# Self-Test: A Nanobody Against Dynein Light Chain

Target, dynein light chain: MIRDCDMSEEMQKEAVQQAERAVELHTVEKDIAQYIKKQFDKKYSPPWHCIVGQNFGSYVTHESNHFIYFYVGNLAILLFKTG

Starting nanobody, the first parent, numbered sequentially from its first residue: QVQLVESGGGLVRTGGSLRLSCAASGSLSKHSLSKWYRQAPGLQREWIATITSRGRTFYASSVEGRFTGSRENEETVYLYLNNLEPEDTAVYYCEVLDLDTEESYWGQGTQVTVSS

Predicted starting complex, target first:
């Protein structure tokens, strides 16, 4: 479920797909975040940042059109680009 | 080529329990997500649970603490519905997302009806 998004539809689909893959491949939240960040760095221009958890607050500055906050299950995922 | 069959629905009184199953036939890759949804009359389909191939589970807040997902094996997952309420009345669907092919498979649904 997408809660907040400043990102193209193609990137939105990619973010959800990579997050679903990350959750299948990894159980530790840090490893999930690392997987997603690395996939986005490879496919799009770095640097990307990713935070994964169940209960966190966040406030970040991001590049326009490069921000998404969404859920896979009840796991919150923040993904954004700086620079 | 993958077919899913849900079963285990029925009529149960408030406070009762049911076990739903979702059984796959055909070839799935090793990397898949099994998801449960429900759709009450007049409402949008609602995601309620995800079960990974390794057995990790995620739940919607509306069912957390009452519903439990588990994986029996590569082909079959269960959803245990406990402390059922009339608001849980819906058709329950399973979806399997094959992460290697990116194909999604759906079952026909199983009706759960909770009476007061």
């Amino acid at each position: 479920m997408i809660r907040d998004c400043d990102m193209s539809e193609e990137m939105q689909k990619e973010a959800v797909q990579q997050a679903e893959r990350a959750v299948e491949l990894h159980t530790v939240e840090k490893d999930i975040a690392q997987y997603i960040k690395k996939q986005f760095d490879k496919k799009y221009s770095p640097p990307w940042h990713c935070i994964v958890g169940q209960n966190f607050g966040s406030y970040v500055t991001h590049e326009s059109n490069h921000f998404i906050y969404f859920y896979v299950g009840n796991l919150a995922i923040l993904l954004f680009k700086t620079g | 080529q993958v077919q899913l069959v849900e079963s285990g629905g029925g009529l149960v009184r408030t406070g009762g329990s049911l076990r739903l199953s979702c059984a796959a036939s055909g070839s799935l890759s090793k990397h898949s997500l099994s998801k449960w949804y429900r759709q009450a009359p007049g409402l949008q389909r609602e995601w309620i649970a995800t079960i990974t191939s390794r057995g990790r589970t995620f739940y919607a807040s509306s069912v957390e603490g009452r519903f439990t997902g588990s994986r029996e094996n590569e082909e079959t997952v269960y959803l245990y519905l406990n402390n059922l309420e009339p608001e849980d009345t819906a058709v329950y669907y399973c979806e399997v997302l094959d992460l290697d092919t990116e194909e999604s498979y759906w079952g026909q649904g199983t009706q759960v009806t909770v009476s007061s």

Everything here, structures and outcomes alike, is an in silico prediction that rests on how a model rates the interface; nothing has been measured.

## Lys35→Glu

Problem: Position 35 lies in the binder's CDR1. The substitution replaces a long, positively charged side chain with a shorter, negatively charged one. Is binding better after Lys35→Glu, or not?

Solution: Not. Binding is predicted to be worse, so the parent keeps Lys35. Neither the parent nor the mutant has a pose the model trusts, so no contact can be blamed. Charge reversal is a plausible reason: glutamate would repel any acidic target group that lysine attracts.

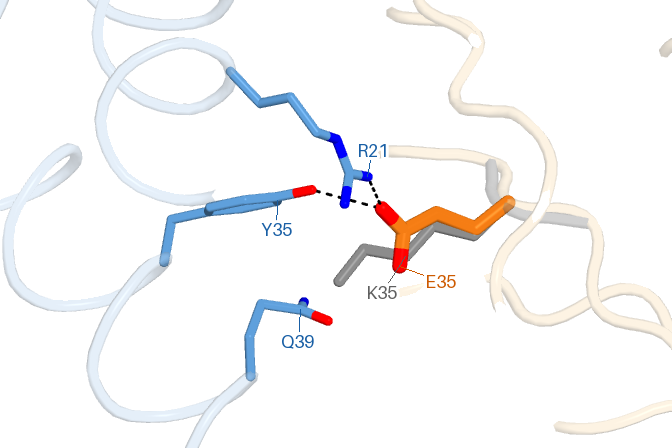
Close-up of Lys35→Glu, with the old side chain in gray, the new one in orange and the target's Arg21, Tyr35 and Gln39 in blue; the old binder is laid onto the new pose. Dashes in these pictures mark polar contacts in a single prediction; only those that persist from model to model count as bonds in the text.

## Leu33→Arg

Problem: Also in CDR1, Leu33 is nonpolar and of medium size. Arginine is longer and carries a positive charge. Does Leu33→Arg disrupt the binder's association with the target?

Solution: Yes, association is predicted to be disrupted, and the parent is unchanged. With no reliable pose before or after the substitution, the contacts are silent on the cause. Perhaps this position favors a compact, nonpolar side chain, which a long charged one cannot imitate.

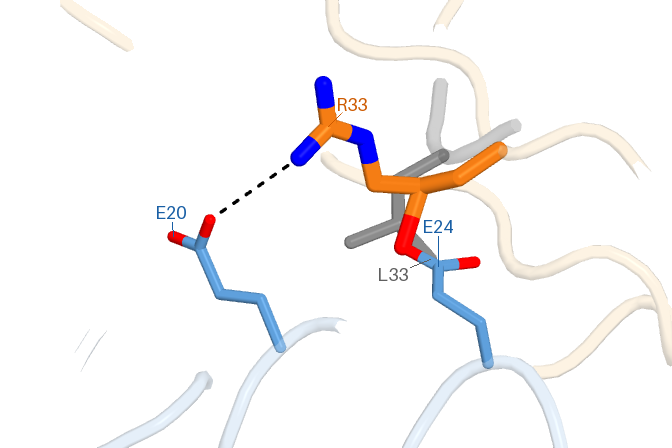
Close-up of Leu33→Arg, with the target's Glu20 and Glu24 drawn.

## Arg54→Gly

Problem: Arg54 sits in CDR2. Glycine removes its whole side chain, and with it a positive charge and several hydrogen-bonding groups. Does the Arg54→Gly variant represent an improvement in binding to the target?

Solution: No, a regression is predicted, and Arg54 stays in the parent. The model still commits to no pose for either version, so the loss cannot be traced to a particular contact. A fair inference is that the arginine side chain does something useful that glycine, having none, cannot do.

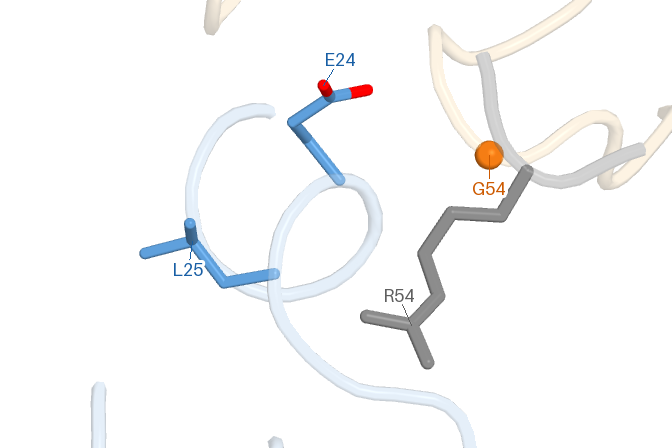
Close-up of Arg54→Gly, with the target's Glu24 and Leu25 drawn.

## His31→Ile

Problem: His31 is a CDR1 residue with an aromatic ring that can hydrogen-bond. Isoleucine is nonpolar, branched and unable to hydrogen-bond through its side chain. Explain whether the His31→Ile variant gains or loses affinity for the target compared with the parent.

Solution: It loses affinity, by prediction, and the parent retains His31. Once more there is no dependable pose on either side of the change, so the explanation stays tentative: the polar ring may matter here in a way that a purely greasy side chain cannot replace.

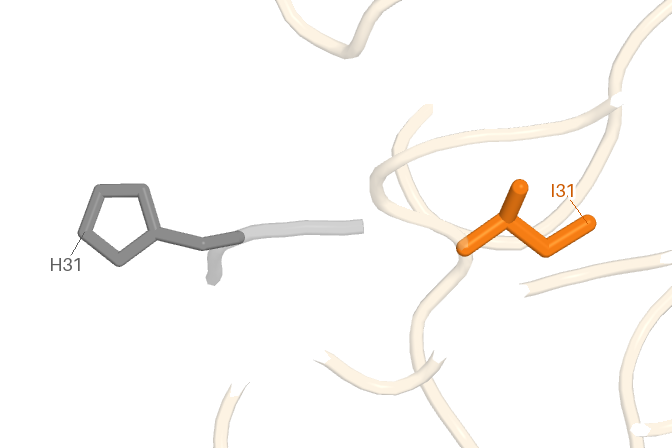
Close-up of His31→Ile, with the old binder laid onto the new pose; no target residue is close enough to be drawn.

## Arg54→Ser

Problem: Back in CDR2, serine at position 54 keeps a small polar group but gives up arginine's length and charge. Can I order Arg54→Ser without worrying about losing binding?

Solution: No, binding is expected to drop, and the parent still holds Arg54. The pose is uncertain for both versions, so contacts offer no account. Set beside the glycine mutant, however, this result suggests that a small hydroxyl is not enough, and that arginine's reach or charge is what counts.

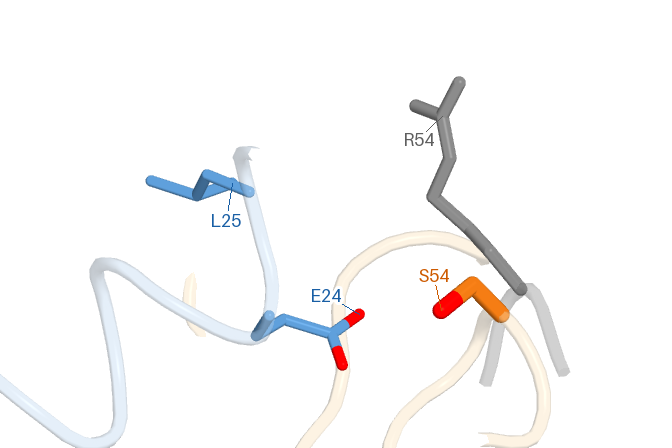
Close-up of Arg54→Ser, with the target's Glu24 and Leu25 drawn.

## Leu99→Gln

Problem: Leu99 belongs to CDR3. Glutamine is roughly similar in size but ends in a polar amide. Leu99→Gln: keep or toss, binding-wise?

Solution: Toss; binding is predicted to worsen, and Leu99 remains in the parent. No trustworthy pose exists for either version, so the reason must come from general chemistry. Glutamine pays a cost when its amide is buried against a nonpolar surface, and leucine does not. That would fit, but the contacts do not show it.

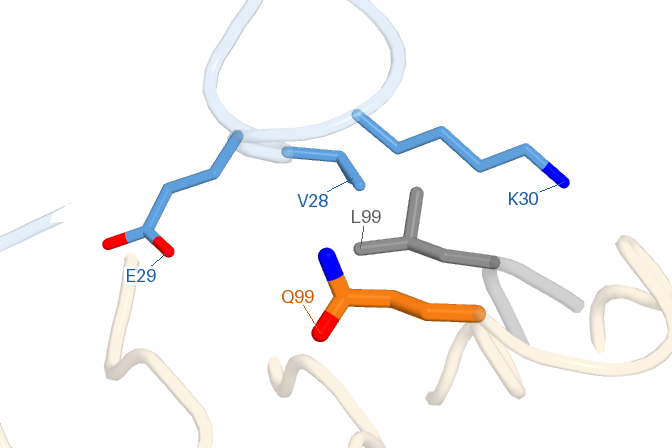
Close-up of Leu99→Gln, with the old binder laid onto the new pose and the target's Val28, Glu29 and Lys30 drawn.

## Leu33→Ile

Problem: This mutant returns to CDR1 with a much gentler change. Isoleucine is as nonpolar as leucine and has the same number of atoms, but it branches closer to the backbone. Is binding better after Leu33→Ile, or not?

Solution: Not. It is predicted to be worse, and the parent keeps Leu33. The pose is again unsettled in both versions. Polarity cannot be the reason this time, since both side chains are nonpolar, so the shape of leucine may matter as well as its greasiness.

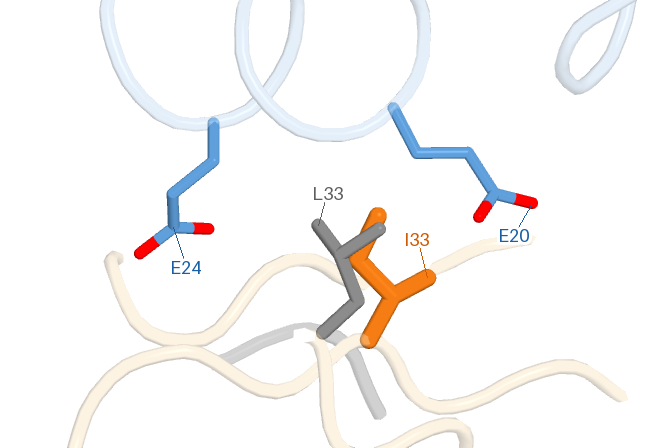
Close-up of Leu33→Ile, with the target's Glu20 and Glu24 drawn.

## Leu97→Lys

Problem: Leu97 is in CDR3. Lysine exchanges a nonpolar side chain for a long one with a positive charge at its tip. Does Leu97→Lys disrupt the binder's association with the target?

Solution: No, association is predicted to be promoted, and the mutant becomes the new parent. The old Leu97 had no reliably placed contacts. The new Lys97 forms a modelled salt bridge with the target's Glu20, on a helix. The likely reason is charge: lysine can pair with an acidic residue, and leucine cannot.

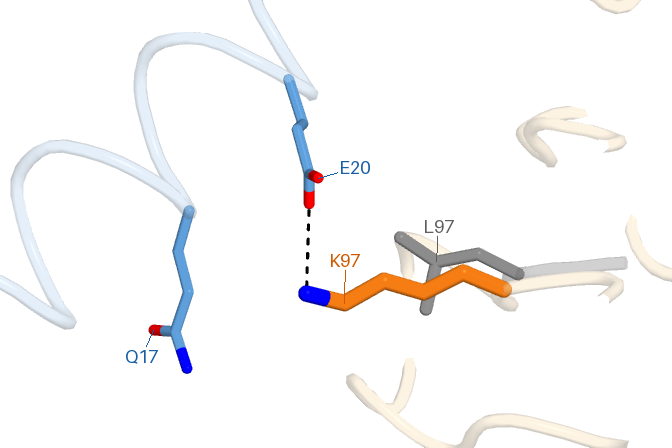
Close-up of Leu97→Lys, with the target's Gln17 and Glu20 drawn.

## Ser53→Gly

Problem: The parent now carries Lys97. Ser53, in CDR2, has a small polar side chain, and glycine has none. Does the Ser53→Gly variant represent an improvement in binding to the target?

Solution: Yes, an improvement is predicted, and Gly53 joins Lys97 in the parent. This happens even though a contact is lost: Ser53 hydrogen-bonds to the target's Glu24, while Gly53 only just comes near it. Next door, the side chain of the binder's Arg54 gains a hydrogen bond to the backbone of Glu24. Possibly the smaller residue leaves Arg54 more room.

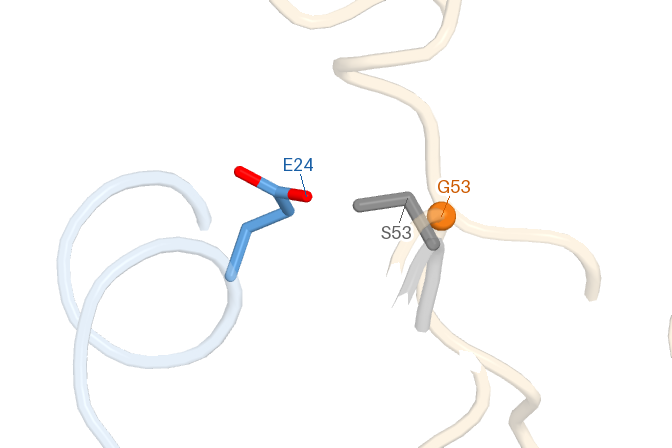
Close-up of Ser53→Gly, with the target's Glu24 drawn.

## Leu99→Ala

Problem: Position 99 in CDR3 comes up again, now in the parent with Lys97 and Gly53. Alanine stays nonpolar but is much smaller than leucine. Explain whether the Leu99→Ala variant gains or loses affinity for the target compared with the parent.

Solution: It loses affinity, and the predicted loss is large, so Leu99 stays. In the parent, Leu99 rests against the target's Glu20, Arg21 and Glu24, and its backbone hydrogen-bonds to Arg21. In the mutant, the model no longer settles on a pose. Alanine is probably too small to fill leucine's place.

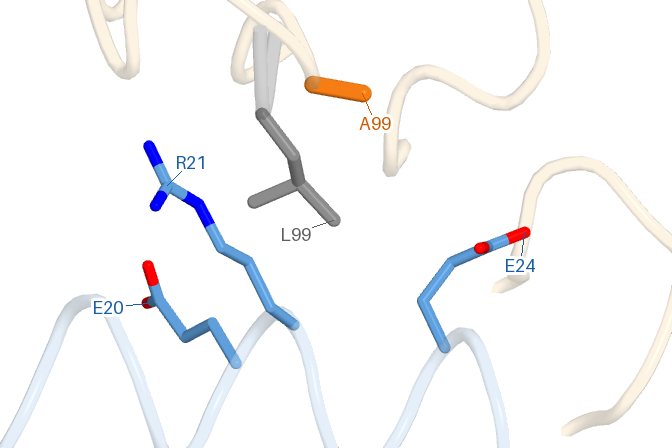
Close-up of Leu99→Ala, with the variant laid onto the earlier design's pose and the target's Glu20, Arg21 and Glu24 drawn.

## Asp100→Glu

Problem: Asp100 is the next residue along CDR3. Glutamate keeps the negative charge and adds a little length. Can I order Asp100→Glu without worrying about losing binding?

Solution: Yes, binding is predicted to hold steady, at about the parent's level. With no gain to bank, the parent keeps Asp100. Both side chains make only marginal contact with the target's Arg21. A conservative change at the fringe of an interface would be expected to matter little.

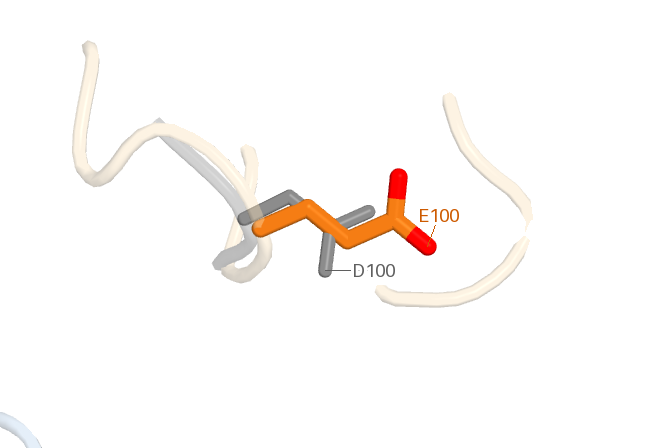
Close-up of Asp100→Glu; no target residue is close enough to be drawn.

## Arg56→Trp

Problem: Arg56 is in CDR2. Tryptophan replaces a flexible, charged side chain with a large, flat aromatic one. Arg56→Trp: keep or toss, binding-wise?

Solution: Keep; binding is predicted to improve by a large margin, and Trp56 joins Lys97 and Gly53 in the parent. Arg56 had hydrogen-bonded to the backbone of the target's His26 and Thr27 and lain against Thr27. Trp56 instead covers Val23, Val72 and Leu75, a match of nonpolar surfaces that may explain the gain. The pose also shifts: the binder's His31 now hydrogen-bonds to the backbone of Glu24 and touches Glu24 and Leu25, while Trp47, Phe58 and Lys97 each give up a contact. The benefit therefore may not lie in the tryptophan's own contacts alone.

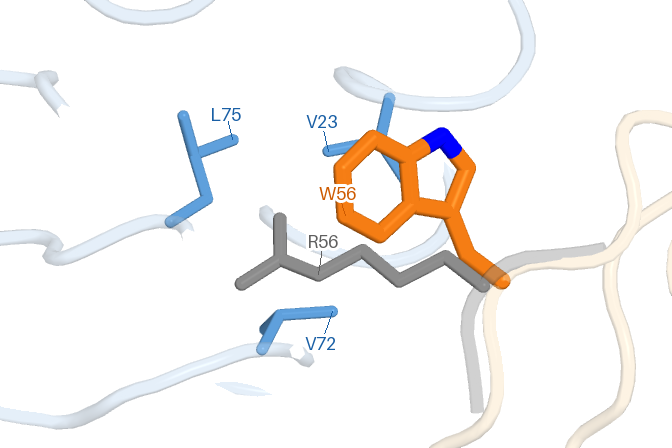
Close-up of Arg56→Trp, with the old binder laid onto the new pose and the target's Val23, Val72 and Leu75 drawn.

## Thr50→Asn

Problem: Thr50 lies at the start of CDR2. Asparagine is also polar and uncharged, but slightly larger, with an amide in place of a hydroxyl and a methyl. Is binding better after Thr50→Asn, or not?

Solution: Not. It is predicted to be much worse, and Thr50 stays. In the parent, Thr50 hydrogen-bonds to the target's Glu20 and sits against it. With asparagine, the model loses confidence in the pose altogether. Since both residues are polar, the difference may lie in size and shape.

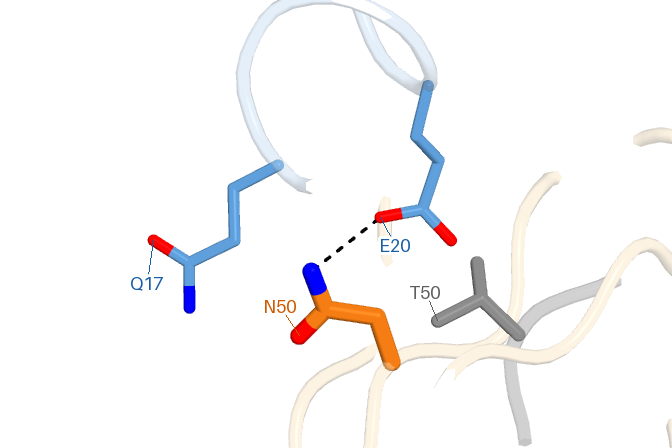
Close-up of Thr50→Asn, with the target's Gln17 and Glu20 drawn.

## Gly53→Phe

Problem: The parent's Gly53, in CDR2, has no side chain. Phenylalanine puts a bulky aromatic ring there. Does Gly53→Phe disrupt the binder's association with the target?

Solution: Yes, association is predicted to be strongly disrupted, and the parent keeps Gly53. The backbone of residue 53 hydrogen-bonds to the target's Glu24 in both versions, so that contact is not the problem. What disappears is the binder's His31 hydrogen bonding to Glu24, both to its side chain and to its backbone. The added bulk probably crowds this region.

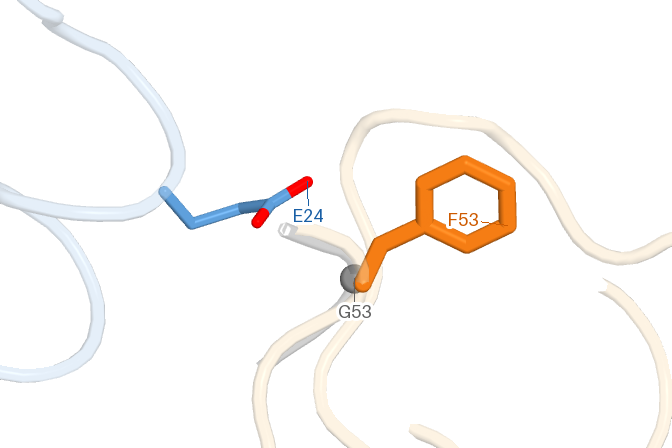
Close-up of Gly53→Phe, with the target's Glu24 drawn.

## Phe58→Leu

Problem: Phe58 is near the end of CDR2. Leucine is also nonpolar, but smaller and not aromatic. Does the Phe58→Leu variant represent an improvement in binding to the target?

Solution: No, a regression is predicted, and Phe58 stays. Phe58 spreads over the target's Val16, Ala19, Glu20, Val23 and Val72, whereas Leu58 reaches only Glu20 and Val72. Trp56 picks up a contact with Gly73, but this does not make up the difference. The smaller side chain likely covers too little nonpolar surface.

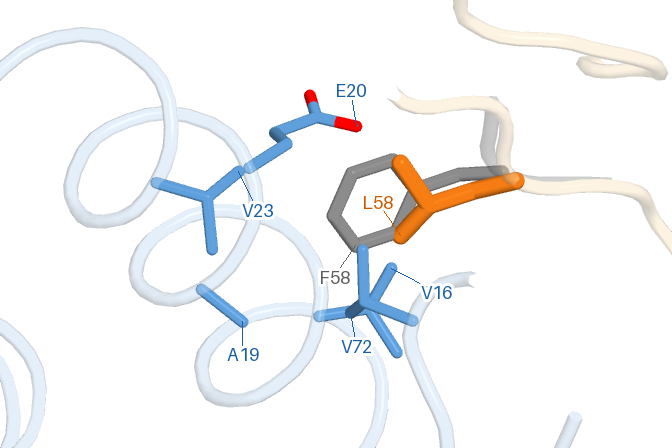
Close-up of Phe58→Leu, with the target's Val16, Ala19, Glu20, Val23 and Val72 drawn.

## His31→Ile in the Trp56 parent

Problem: This CDR1 substitution was first made in the starting design. The parent now has Gly53, Trp56 and Lys97, and a confident pose. Explain whether the His31→Ile variant gains or loses affinity for the target compared with this parent.

Solution: It loses affinity, with a large predicted drop, so His31 stays. His31 hydrogen-bonds to both the side chain and the backbone of the target's Glu24, and it also lies against Glu24 and Leu25. The mutant has no pose the model trusts. Isoleucine's side chain cannot hydrogen-bond, which fits both results at this position.

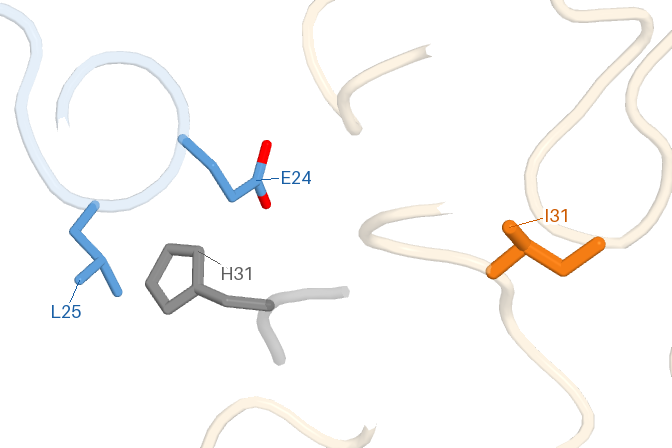
Close-up of His31→Ile, with the variant laid onto the earlier design's pose and the target's Glu24 and Leu25 drawn.

## The final design

The overall best is the last parent, which differs from the starting nanobody by Ser53→Gly, Arg56→Trp and Leu97→Lys. It is predicted to bind far better than the start, in a confident pose.

Final nanobody: QVQLVESGGGLVRTGGSLRLSCAASGSLSKHSLSKWYRQAPGLQREWIATITGRGWTFYASSVEGRFTGSRENEETVYLYLNNLEPEDTAVYYCEVKDLDTEESYWGQGTQVTVSS

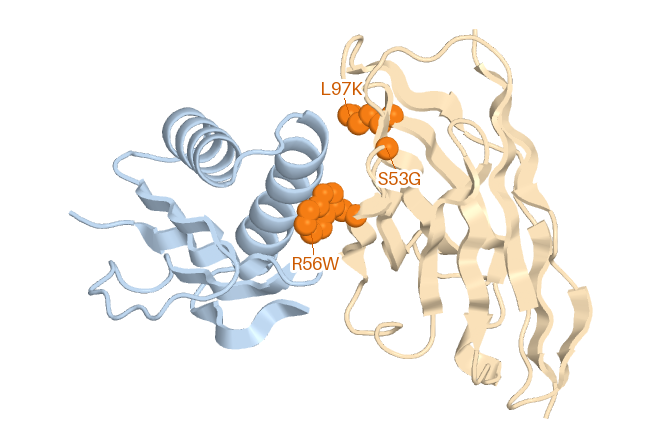
The whole final complex, with the target in pale blue, the binder in pale orange and the side chains that differ from the start shown as orange spheres.

## What this target wants from a binder

The predictions favor a binder that serves two neighboring surfaces. The first is the acidic face of a target helix, around Glu20 and Glu24. It calls for hydrogen-bonding or positively charged side chains: His31 and Arg54 at Glu24, Thr50 and Lys35 at Glu20. Isoleucine at 31, glycine or serine at 54, asparagine at 50 and glutamate at 35 all fare worse, although 35 and 54 were tested only before the pose was reliable.

The second surface is nonpolar: Val16, Ala19 and Val23 on the helix, with Val72 and Leu75 on strands. It favors large aromatics, Trp56 and Phe58. Between the charges, Leu33 and Leu99 appear to need leucine itself, since polar and nonpolar replacements alike lose ground.

Position 53 should stay small, because glycine beats serine and phenylalanine is heavily penalized. Position 100 tolerates either acid. Lys97 helped when introduced, but it is not among the final model's interface contacts, so its present role is unclear. Glu102 forms a modelled salt bridge with the target's Arg21, and it remains untested.